User: The target is the Staphylococcus sulfur carrier protein ThiS.

Target sequence: MVNTKEVSLMNLNINGDAFEIDRLMTIAELIECLEIEGKRIAIELNGQVIKRSLWPTYTLSDNDQIEILEFVGGG

Starting antibody Fv: VH: EVQLVESGGGVVQPGGSLRLSCVASGFSVSDATINWVRQAPGKGLEWVAFVKPPANIRYYAESVRGRFTISRDDSKNTVFLQMDSLRPEDTAIYYCAKKDRDADRRIYSRVLGHWGQGTLVTVSS VL: QSALTQPASVSGSPGQSITISCTGTTSEIGDSTGVSWYQQHPGKAPKAIIFDNSKRPSGISNRFSGSKFGNTASLTISGLQAEDEADYYCAAAVNLANLLFGGGTKVTVL

Reply: All structures and outcomes here are computed, not measured.

User: Numbering each chain sequentially, heavy-chain A55 shares a backbone hydrogen bond with target D22, and light-chain L96 rests against target I14 and N15. How should A55G+L96P rank against the starting design?

Reply: Below it in predicted binding, with no reliable pose. Glycine may loosen CDR-H2, or proline may distort CDR-L3.

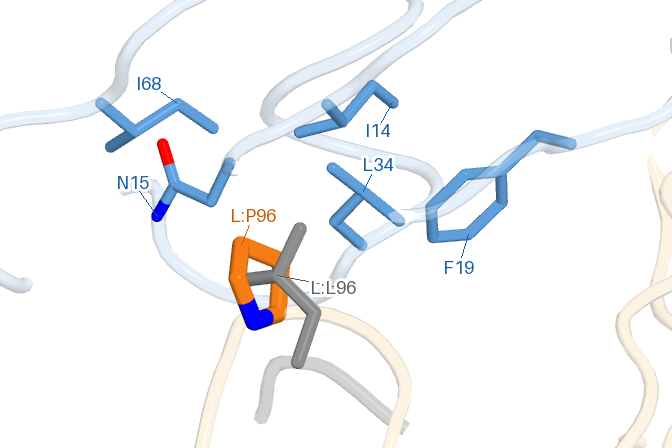
Light-chain L96P near target I14 and N15, with the old side chain gray, the new one orange and target residues blue. The close-ups each come from a single predicted structure, whose polar contacts are dashed; the text goes by what most predictions agree on, which may be fewer bonds.

User: In CDR-H3, heavy-chain R101 grazes target E35 and R105 forms a salt bridge with E37. What does R101Q+R105K do to complex formation?

Reply: It is predicted to leave it about unchanged. Neither replacement keeps a steady contact, so both arginines seem dispensable in this pose.

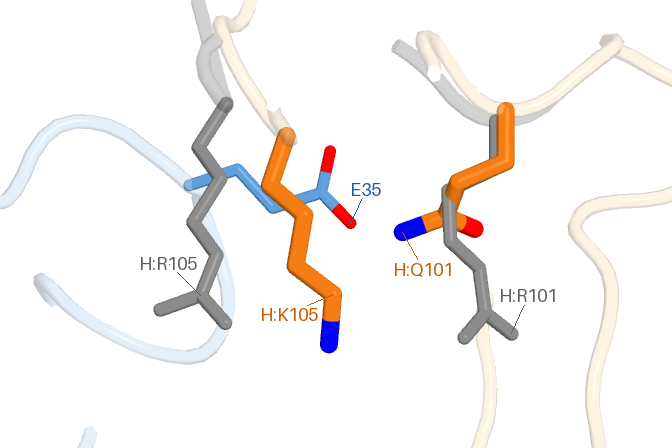
Heavy-chain R101Q+R105K near target E35, with the old binder laid onto the new pose.

User: Heavy-chain R58 pairs backbones with target E20 and forms salt bridges with E20 and D22. Does R58K, plus light-chain L96A beside target I14 and N15, weaken or strengthen association?

Reply: It is predicted to weaken it, leaving the pose uncertain. Lysine may span two carboxylates less well than arginine, and alanine offers I14 less hydrophobic surface.

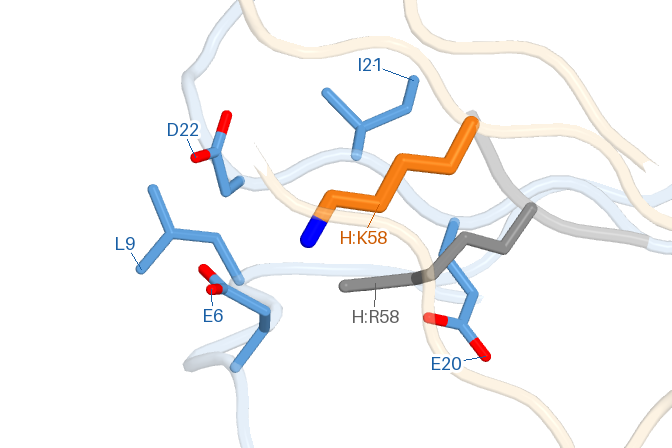
Heavy-chain R58K near target E20 and D22.

User: Heavy-chain P54, in CDR-H2, and R110, in CDR-H3, have no steady target contacts. Where does P54T+R110H rank?

Reply: Above the starting design in predicted binding, so it becomes the current lead. T54 now meets C33 on the target's helix, while H110 makes no lasting contact. The new packing may help, though neither mutation is tested alone.

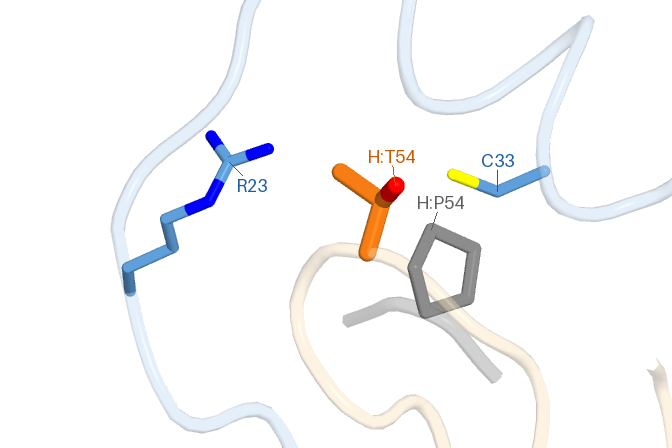
Heavy-chain P54T near target R23 and C33.

User: Heavy-chain Y59 hydrogen-bonds to target D17 and lies against D17 and F19, while light-chain D31 skims target E70 and V72. How does Y59E+D31N affect complex formation?

Reply: It is predicted to be strongly disfavored, and no dependable pose emerges. A likely cause is trading an aromatic ring for a negative charge beside D17, although D31N may contribute.

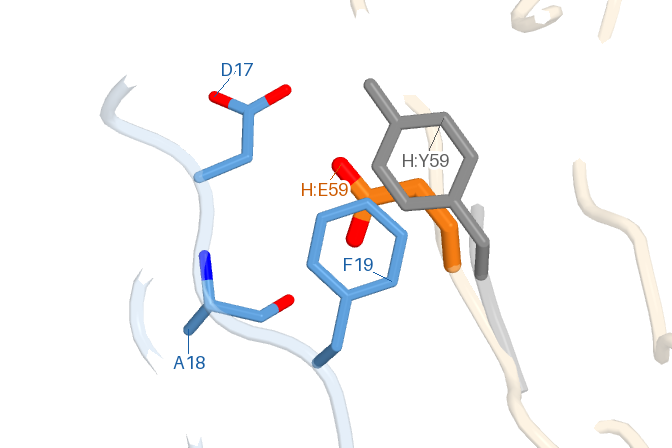
Heavy-chain Y59E near target D17, A18 and F19.

User: Heavy-chain K52 touches target C33 and L34 and pairs with E35. Light-chain L96 now nestles against target I14, L34 and I68. Does K52R+L96P weaken or strengthen association?

Reply: The prediction is much weaker association, without a credible pose. Arginine may crowd the helix end, and proline again removes leucine from a hydrophobic patch.

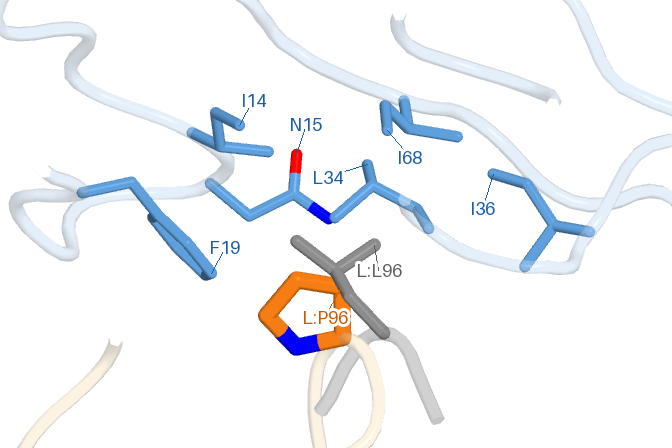
Light-chain L96P near target I14, L34 and I68.

User: Heavy-chain R58 bridges target E20 and D22, K99 pairs with target E35, and Y108 leans on E35. How does R58E+K99E+Y108K rank?

Reply: Below the current lead in predicted binding. The pose shifts: E58 finds target K5, E99 sits near the like-charged E35, and K108 has no steady partner. Heavy-chain A55 also loses its bond to target D22. Placing acids against this acidic surface probably costs more than the new salt bridge returns.

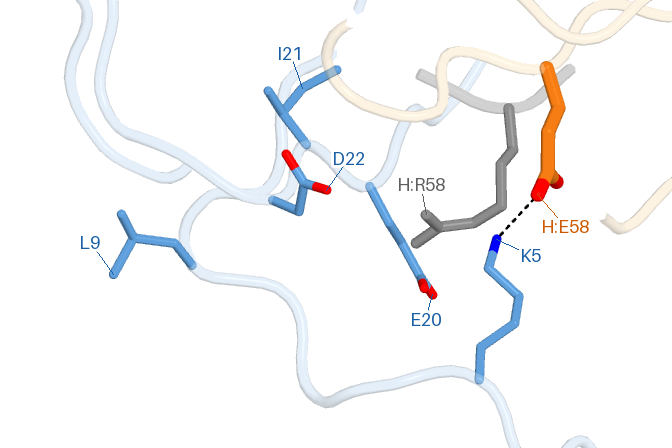
Heavy-chain R58E near target K5, E20 and D22.

User: Heavy-chain T54 touches target C33, and light-chain S32, in CDR-L1, has no steady contact. What does T54K+S32D do to complex formation?

Reply: It is predicted to be strongly favored, making this the current lead. K54 still touches C33, and the pose shifts so that heavy-chain P53 meets target C33 and E35, and I107 meets I36. However, D32 lies near the like-charged target E70, and heavy-chain A55 loses its contacts with target D22 and R23. The contacts don't readily explain so large a gain.

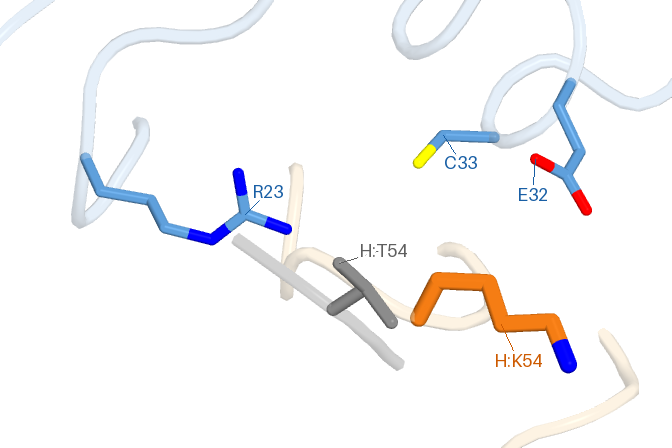
Heavy-chain T54K near target R23, E32 and C33.

User: Heavy-chain D104 has a backbone hydrogen bond with target K39, and I107 sits against target I36, K39 and E70. Does D104S+I107F weaken or strengthen association?

Reply: Neither, by prediction, so the current lead stays. S104 keeps the bond, which seems not to need aspartate. F107 touches I36, I68 and E70 and gains a backbone bond with E70, perhaps offset by heavy-chain Y108 losing its bond to target N15.

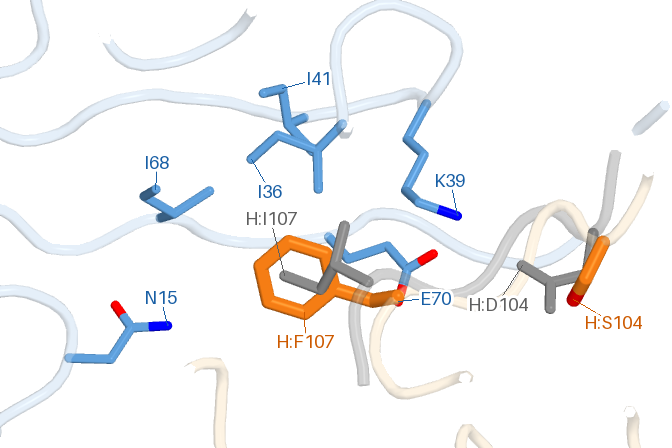
Heavy-chain D104S+I107F near target I36, K39, I68 and E70.

User: Heavy-chain I57 contacts target F19, I21 and M25, and I107 still meets I36, K39 and E70. Where does I57L+I107F rank?

Reply: Below the current lead in predicted binding. L57 trades M25 for C33 and L34, and F107 reaches I41 and I68. Meanwhile, heavy-chain P53 and K54 lose target C33, and Y108 loses N15. Those losses may outweigh the added hydrophobic contact.

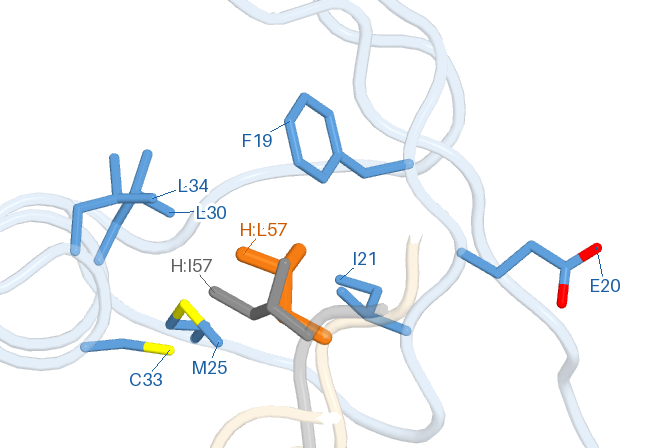
Heavy-chain I57L near target F19, I21, M25, C33 and L34.

User: Heavy-chain K54 touches target C33, I57 meets F19, I21 and M25, and D104 bonds to K39. How does K54T+I57L+D104S affect complex formation?

Reply: It is predicted to be favored, and this variant becomes the current lead. T54 covers M25 and C33, L57 covers F19, I21 and C33, and S104 retains its bond. Heavy-chain K52 also gains a bond to the target C33 backbone. Leucine may fit better with threonine nearby, or without F107. Lysine at 54 appears unnecessary.

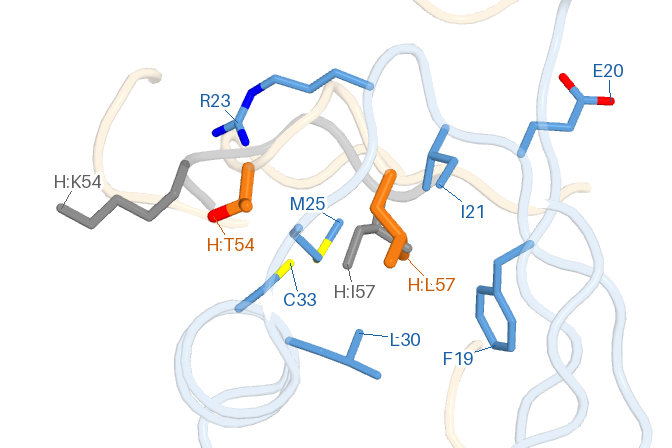
Heavy-chain K54T+I57L near target F19, I21, M25 and C33.

User: Heavy-chain R58 still bridges target E20 and D22, while R106 only brushes target K39 and E70. Does R58I+R106K weaken or strengthen association?

Reply: It is predicted to weaken it greatly, and no trustworthy pose remains. Isoleucine cannot form salt bridges, making it a likelier cause than the conservative change at 106.

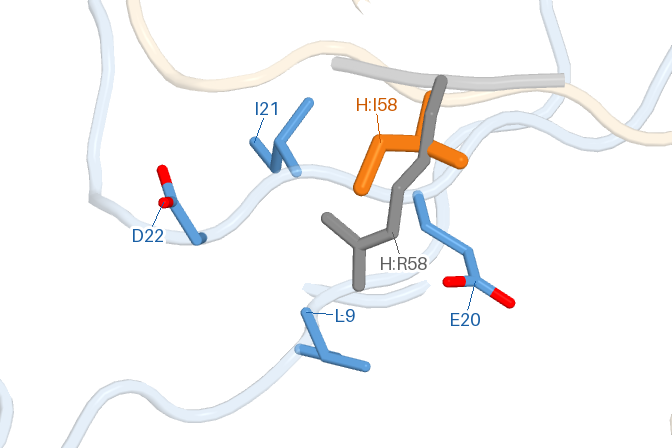
Heavy-chain R58I near target E20 and D22.

User: Heavy-chain I107 touches target I36 and E70, with a backbone bond to E70, and H110 has no steady contact. How does I107F+H110R rank?

Reply: About level with the current lead in predicted binding, so neither is kept. F107 adds I68 but drops the bond, and heavy-chain Y108 again loses target N15, so the ring may cost what it gains. R110 finds no steady partner.

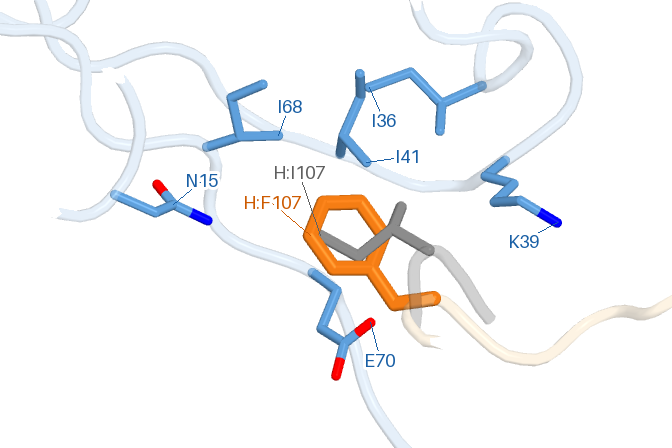
Heavy-chain I107F near target N15, I36, I68 and E70.

User: Heavy-chain R101 now forms salt bridges with target E35 and E37, and R106 grazes K39 and E70. What does R101Y+R106E do to complex formation?

Reply: It is predicted to be disfavored. Y101 keeps only packing against E35, E106 just brushes K39, and the pose shifts, breaking heavy-chain S104's bond with K39. R101 may matter more now that it engages both acids, though the charge reversal at 106 could also be responsible.

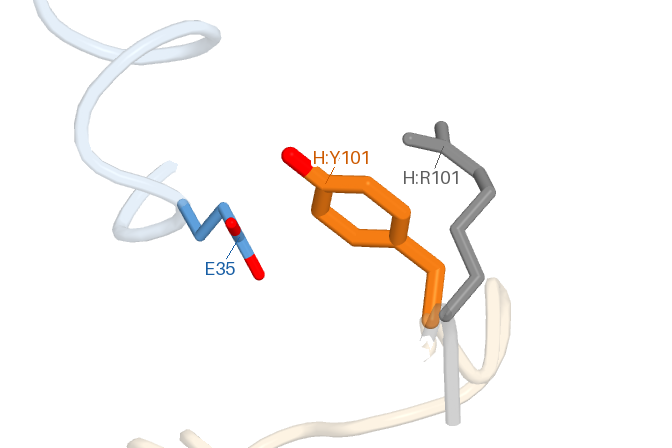
Heavy-chain R101Y near target E35, with the old binder laid onto the new pose.

User: Heavy-chain K99 pairs with target E35, and light-chain V94, in CDR-L3, has no steady contact. Does K99Q+V94P weaken or strengthen association?

Reply: It is predicted to do neither, so the current lead stands. Q99 only skims E35, and P94 stays uninvolved. Heavy-chain R101 may supply enough positive charge there.

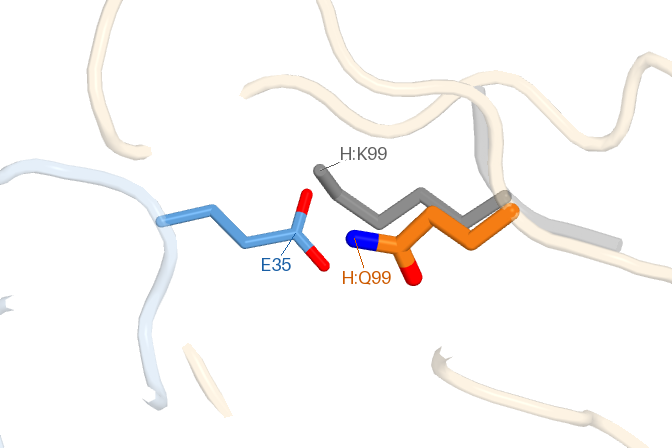
Heavy-chain K99Q near target E35.

User: Which design comes out best?

Reply: The one carrying heavy-chain P54T+I57L+D104S+R110H and light-chain S32D. It has a confidently modelled interface and far better predicted binding than the start.

Final sequence: VH: EVQLVESGGGVVQPGGSLRLSCVASGFSVSDATINWVRQAPGKGLEWVAFVKPTANLRYYAESVRGRFTISRDDSKNTVFLQMDSLRPEDTAIYYCAKKDRDASRRIYSHVLGHWGQGTLVTVSS VL: QSALTQPASVSGSPGQSITISCTGTTSEIGDDTGVSWYQQHPGKAPKAIIFDNSKRPSGISNRFSGSKFGNTASLTISGLQAEDEADYYCAAAVNLANLLFGGGTKVTVL

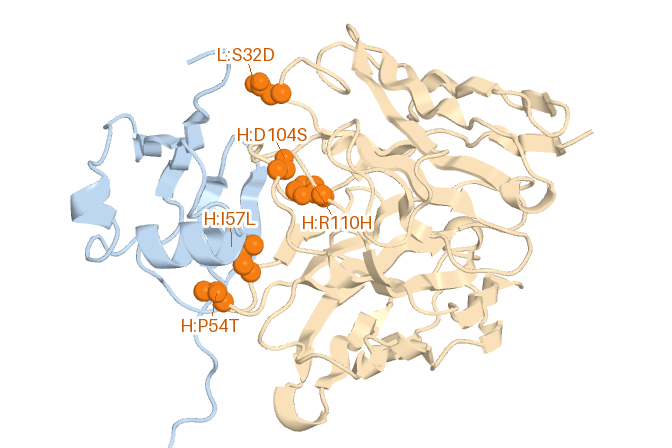
The final complex, with the target pale blue, the binder pale orange and side chains that differ from the start as orange spheres.

User: What does this target want from a binder?

Reply: The predictions favor CDR-H2 lying along target D17 to D22, with heavy-chain arginine at 58 for E20 and D22 and tyrosine at 59 for D17 and F19. Target F19, I21, M25 and C33 suit an aliphatic side chain at heavy-chain 57, with threonine at 54 and lysine at 52 alongside. Light-chain leucine at 96 covers target I14. In CDR-H3, the models favor some positive charge toward target E35 and E37, and isoleucine at 107 suffices for I36, with phenylalanine bringing no evident gain.

They argue against replacing heavy-chain R58 or light-chain L96, and against acids at heavy-chain 58, 59 or 99. Every variant changes several residues at once, so each of these preferences is an inference.